# Designing a minibinder against a Tardiphaga phasin

A tryptophan sits near the middle of a long, helical site on our target, a phasin protein from an unclassified Tardiphaga. Our minibinder has 90 residues and three helices. All structures and binding outcomes here come from prediction, and none has been measured.

Target: MSENNSVPHSVPAIATALRQRAAQAAAVQSELAKKVMEINQHWLERIQKDSTEAWQLLFKFGGTPAVGEKIKLCEQWIEGAMQNAADDASYALDSARALGELEMRFFAPADTAETKPSEDAAESRSA

Starting binder: DDDDDDRFFFLLRFFNSFGFKTVVAVIIVRDLKDDVRDDDDDDDSTERIVERLVSVVSRQPRKHSGGNGETAAVVAEFASLLKRVLKRAL

Predicted starting complex, target first:
Amino acid sequence: MSENNSVPHSVPAIATALRQRAAQAAAVQSELAKKVMEINQHWLERIQKDSTEAWQLLFKFGGTPAVGEKIKLCEQWIEGAMQNAADDASYALDSARALGELEMRFFAPADTAETKPSEDAAESRSA
Amino acid sequence: DDDDDDRFFFLLRFFNSFGFKTVVAVIIVRDLKDDVRDDDDDDDSTERIVERLVSVVSRQPRKHSGGNGETAAVVAEFASLLKRVLKRAL
Repeated sequence: MSENNSVPHSVPAIATALRQRAAQAAAVQSELAKKVMEINQHWLERIQKDSTEAWQLLFKFGGTPAVGEKIKLCEQWIEGAMQNAADDASYALDSARALGELEMRFFAPADTAETKPSEDAAESRSA
Repeated sequence: DDDDDDRFFFLLRFFNSFGFKTVVAVIIVRDLKDDVRDDDDDDDSTERIVERLVSVVSRQPRKHSGGNGETAAVVAEFASLLKRVLKRAL
């Protein structure tokens, strides 16, 4: 009765596969950590910017007696707030997508994670 | 179905920023309203000012959104909230 537990001739292949898997996991983990830190830093900077802009607007209101200038300040602030809202919405959605793609690579089989977009050299030759 | 709480958490942080902006809008619109009344120029001027501010919200930069429907929906929700705040403050 042959056992299929250990085959000494395949030990190097198993060690190579484990080493490759560990390298993949380390690379994905590094990309995830970097991305999380970038996202956190972005929101911290956004909070600081929003607070600064609000204080600047309020100080201008207190120092500006002319109604016409106050109206222009309001229009400018609203335009910037709408632009910032659009930028923040896009950033939040892109961040969620990027994290999801990195998570999919972390759980994907090794051959799926090996998919390369590097066949472009052959493709550009054929044109 | 996997319930990604991380996506929900990011949206909560994003919505907290919207709340801060609406508070600022209330403060500045009320101060503006008091200034208009003090000039005693014309009460109709307040309604025109509100419409000017609402029109700026209405022309918000949906024009530069490269066809991301989720982004546009979030921005439209914020625009609607801001319009309500501007109208209620006056």

Each step mutates the parent, the best binder so far. Headings name binder residues.

## Step 1: phenylalanine 10 to valine, phenylalanine 14 to leucine, lysine 21 to tyrosine

This variant ranks higher and becomes the parent. In helix 1, Val10 gains the target's Ile39 and Ala92, while Leu14 adds target Ala92. Tyr21 trades a salt bridge to target Asp50 for hydrogen bonds to Arg46 and Asp50, still lying against Trp77 and Ala81. Any of the three may be responsible.

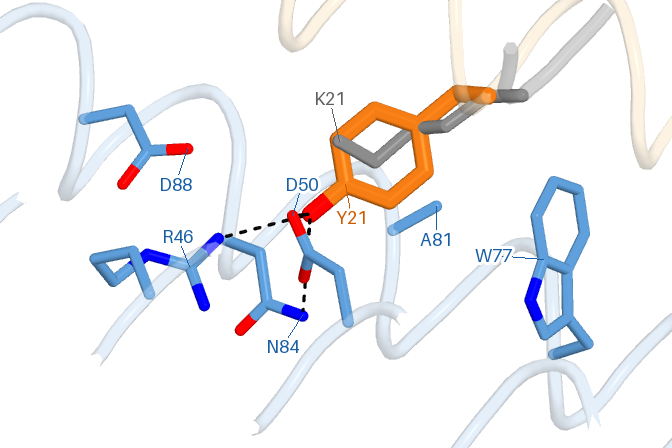
Lysine 21 to tyrosine, old side chain gray and new orange, with target Arg46, Asp50 and Trp77 in blue. The close-ups each come from a single predicted structure, whose polar contacts are dashed; only those that persist from model to model count as bonds in the text.

## Step 2: aspartate 6 to glycine, leucine 32 to alanine, valine 57 to methionine, glutamine 60 to leucine

The result is far inferior by the score, and no reliable complex emerges. The parent's Leu32 contacts target Phe61, Lys70, Ile71 and Cys74. Alanine probably leaves a gap there, though glycine could also loosen helix 1.

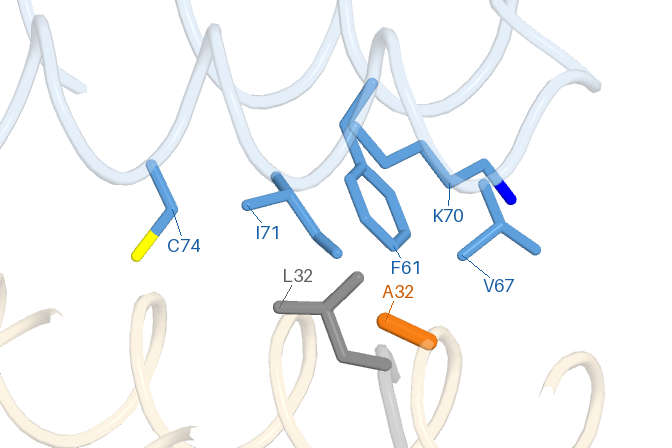
Leucine 32 to alanine, near target Phe61, Ile71 and Cys74.

## Step 3: tyrosine 21 to isoleucine

The ranking barely moves, so the parent stays. Ile21 keeps only target Trp77, while binder Ser17 picks up a hydrogen bond to target Asp50. Tyrosine's hydrogen bonds therefore seem dispensable.

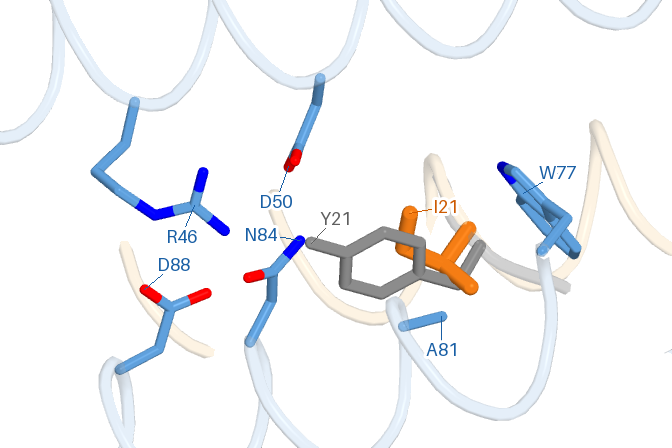
Tyrosine 21 to isoleucine, near target Asp50 and Trp77.

## Step 4: tyrosine 21 to lysine, isoleucine 27 to glutamine, leucine 32 to glutamine

We expect a much weaker binder, and its placement is uncertain. Lys21 was accommodated at the start and Ile27 only grazes target Leu58, so suspicion falls on polar Gln32 entering a largely hydrophobic patch.

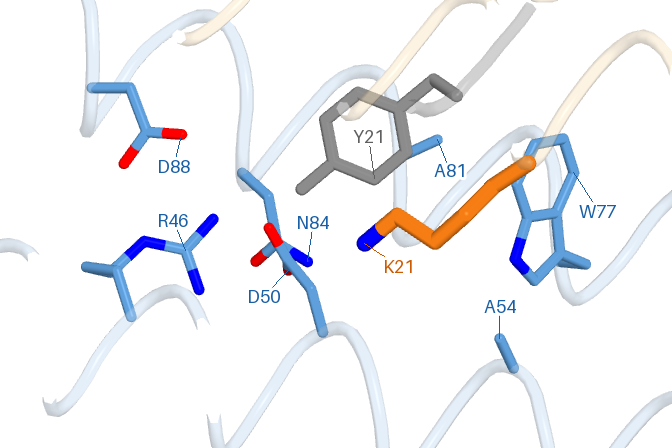
Tyrosine 21 to lysine, overlaid on the parent's pose near target Asp50 and Trp77.

## Step 5: alanine 25 to tyrosine, histidine 64 to isoleucine, valine 75 to leucine

These mutations rank far lower. Tyr25 adds target Ile78, and Leu75 in helix 3 adds target Met82 and Ala85, but the loop loses His64's hydrogen bonds to target Gln83. That loss, or crowding by larger side chains, may outweigh the extra packing.

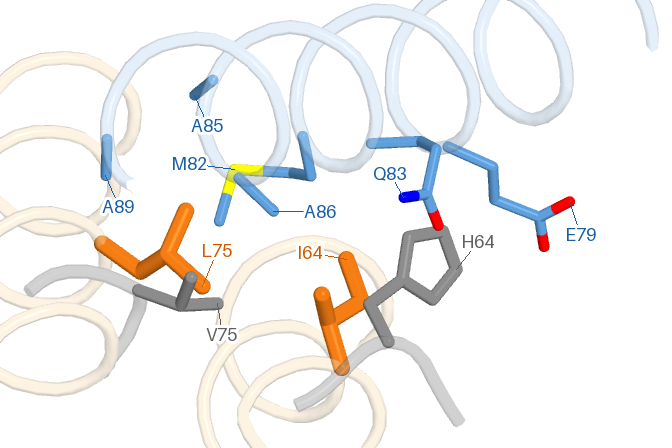
Histidine 64 to isoleucine and valine 75 to leucine, near target Met82, Gln83 and Ala86.

## Step 6: aspartate 31 to methionine

Superior by the score, this mutant becomes the parent. Met31 gives up a salt bridge to target Lys70 but stays against Phe61, whose ring plausibly prefers a nonpolar neighbor to a carboxylate. Binder Tyr21 also gains a hydrogen bond to target Asp88.

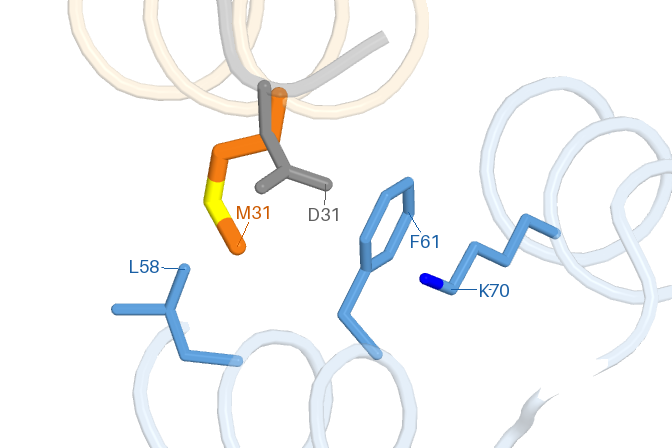
Aspartate 31 to methionine, near target Phe61 and Lys70.

## Step 7: aspartate 1 to histidine, proline 61 to valine, leucine 82 to phenylalanine

The variant ties with the parent and is set aside. Phe82 turns glancing contacts into packing against target Trp77, Ile78 and Met82, but Val61 loses most of proline's contacts, and His1 only brushes the target. Gains and losses may cancel.

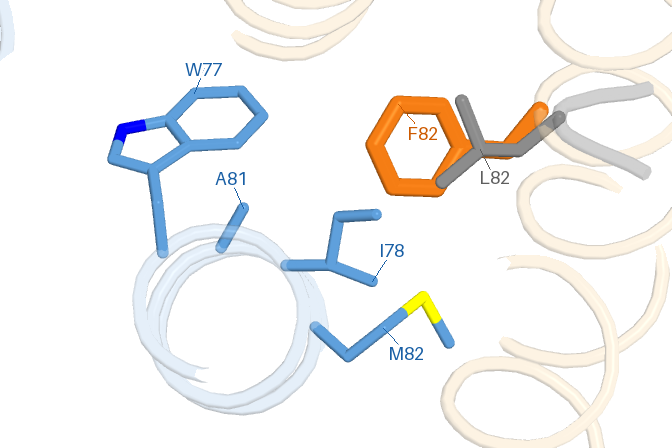
Leucine 82 to phenylalanine, near target Trp77, Ile78 and Met82.

## Step 8: aspartate 39 to tyrosine

Predicted binding is essentially unchanged, and the parent stands. This loop residue now rests on target Val67, which aspartate hardly reached, but packing at this edge apparently adds little.

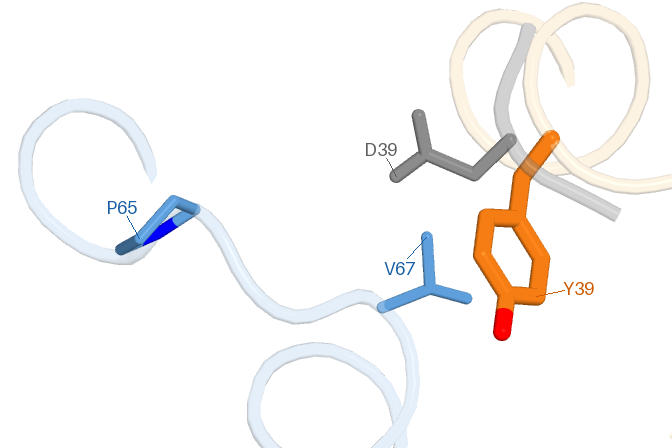
Aspartate 39 to tyrosine, near target Pro65 and Val67.

## Step 9: leucine 14 to isoleucine

The mutant is expected to be a weaker binder. Ile14 keeps target Ala89 and Ala92 but loses Asp88. Branching closer to the backbone probably fits this shallow surface less well.

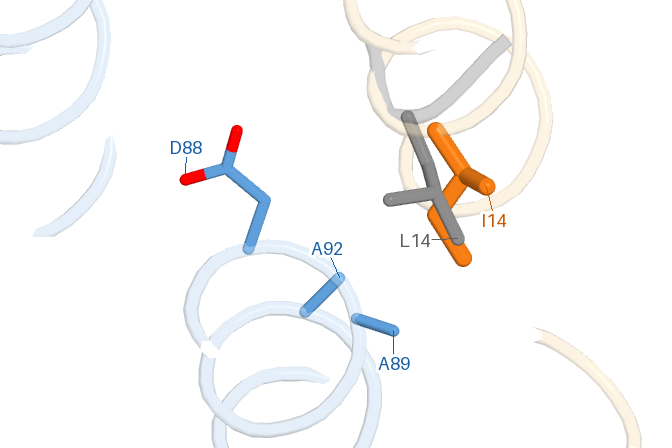
Leucine 14 to isoleucine, near target Asp88, Ala89 and Ala92.

## Step 10: aspartate 3 to lysine, leucine 32 to glutamate, histidine 64 to glutamine, valine 75 to tyrosine

This set ranks far lower, and the binder shifts position. Lys3 removes a like-charge pairing with target Glu103, but Glu32 abandons target Phe61 and Ile71, Gln64 loses steady contact, and Tyr75 moves from target Ala86 to Met82. Charge at position 32 and bulk at 75 are both plausible causes.

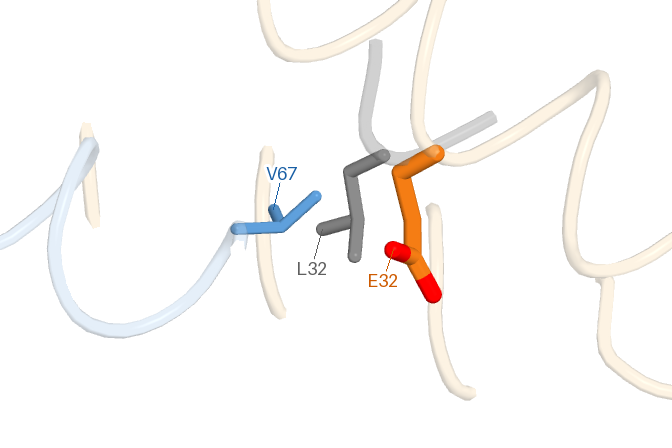
Leucine 32 to glutamate near target Val67, with the parent overlaid on the new pose.

## Step 11: arginine 13 to lysine, isoleucine 28 to lysine, phenylalanine 78 to tyrosine, leucine 86 to tyrosine

The design is far inferior by the score, with no dependable binding mode. Lysine brings charge where Ile28 meets target Leu57, Phe61 and Cys74, a likely penalty. The two tyrosines also add hydroxyls to nonpolar contacts in helix 3.

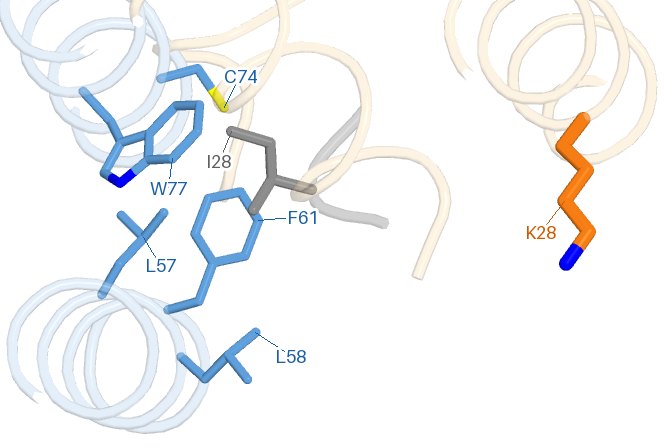
Isoleucine 28 to lysine, overlaid on the parent's pose near target Leu57, Phe61 and Cys74.

## Step 12: arginine 13 to phenylalanine

The ranking holds level, and we keep the parent. Phe13 retains target Trp43 but loses Ile47, so an aromatic partner for that tryptophan offers no evident advantage.

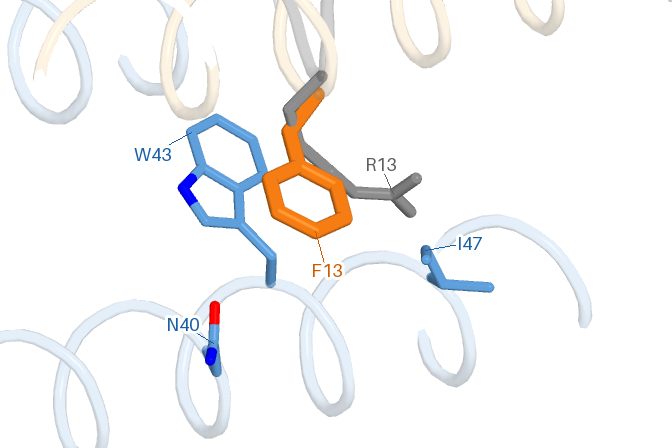
Arginine 13 to phenylalanine, near target Trp43 and Ile47.

## Step 13: isoleucine 27 to leucine, methionine 31 to leucine, leucine 32 to alanine, arginine 62 to methionine

A much weaker binder is predicted, without a trustworthy complex. Alanine is probably too short to reach target Phe61 and Ile71. Every variant replacing Leu32 so far ranks far lower, although each carries other mutations too.

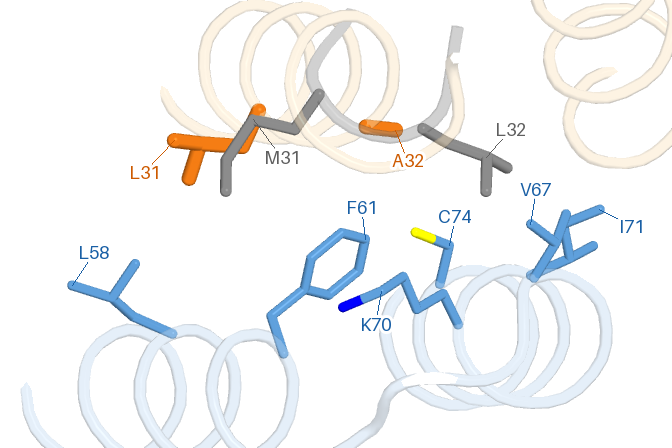
Methionine 31 to leucine and leucine 32 to alanine, near target Phe61 and Ile71.

## Step 14: valine 10 to phenylalanine, serine 17 to glutamine, alanine 25 to leucine, serine 58 to aspartate

The combination ranks higher and is our new parent. Where valine touched only target Ala92, Phe10 also covers Ile39, Ser95, Ala96 and Leu99. The starting Phe10 made no steady contact, so context seems to matter. The longer Gln17 lies against target Trp43 and Asp88 and hydrogen-bonds to Asp50. Leu25 reaches target Trp77 and Ile78, while Asp58 stays off the interface. Fuller packing along helix 1 is the likely shared benefit.

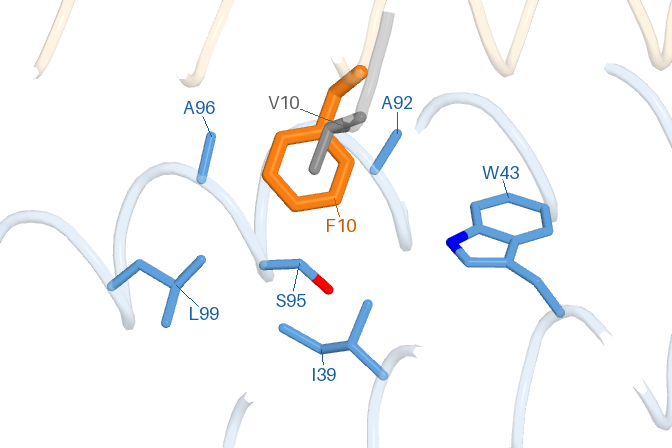
Valine 10 to phenylalanine, near target Ile39, Ala92, Ala96 and Leu99.

## Step 15: arginine 13 to glutamine

By the score this is a draw, and the parent remains. Gln13 keeps target Trp43 and drops Ile47, suggesting again that arginine's charge is unnecessary.

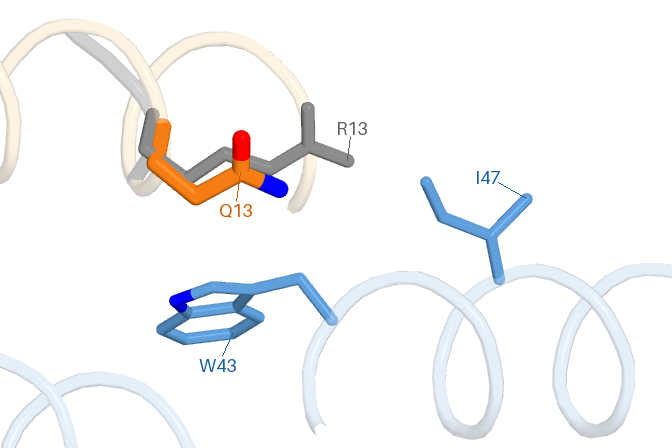
Arginine 13 to glutamine, near target Trp43 and Ile47.

## Step 16: arginine 13 to valine, valine 29 to leucine, aspartate 35 to glutamine, leucine 86 to methionine

This variant ranks alongside the parent and is not adopted. Gln35 exchanges a salt bridge to target Lys70 for hydrogen bonds to Lys70 and the Pro65 backbone, perhaps an even trade. Val13 keeps target Trp43, Leu29 still only skims target Cys74, and Met86 preserves contact with target Ile78.

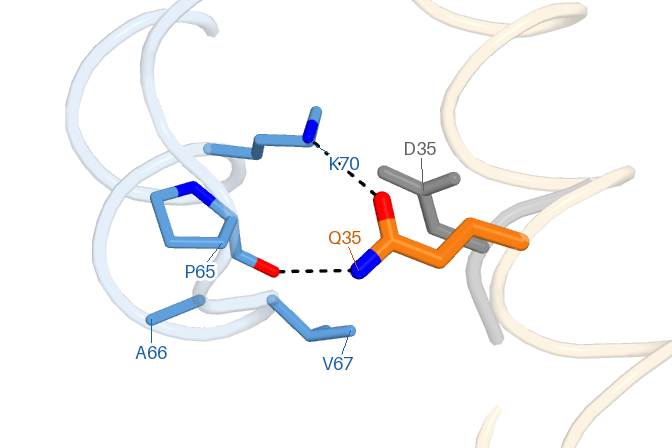
Aspartate 35 to glutamine, near target Pro65, Val67 and Lys70.

## What this target wants

The best design, from step 14, carries the mutations of steps 1, 6 and 14. It ranks far above the start, with a confidently predicted interface.

Final binder: DDDDDDRFFFLLRLFNQFGFYTVVLVIIVRMLKDDVRDDDDDDDSTERIVERLVSVVDRQPRKHSGGNGETAAVVAEFASLLKRVLKRAL

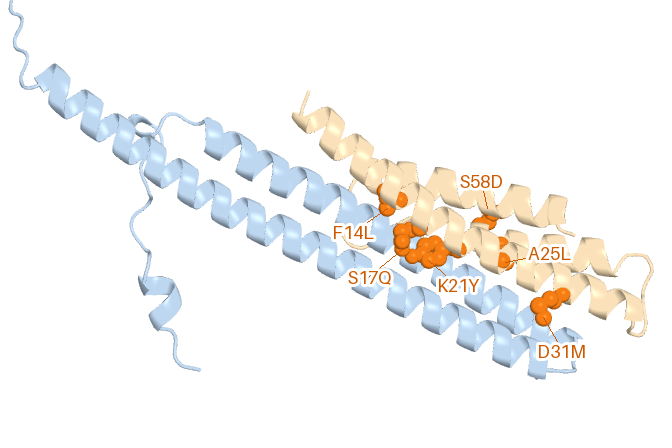
The final complex, target pale blue and binder pale orange, with side chains that differ from the start as orange spheres.

The predictions favor a long nonpolar face on binder helix 1. Leu25, Ile28, Met31 and Leu32 cover the target patch around Phe61, Ile71, Cys74 and Trp77, while Phe10 and Leu14 cover the region around target Ala92. Between them, Gln17 and Tyr21 hydrogen-bond to target Asp50, though isoleucine also serves at 21. Binder Leu53, Val56, Val75 and Phe78 add nonpolar support from helices 2 and 3. Position 13 tolerates varied side chains.

The models disfavor isoleucine at 14 and prefer methionine to aspartate at 31. Less certainly, because these mutations come in groups, they argue against charge at 28, small or polar residues at 32, extra bulk at 75, and replacing His64.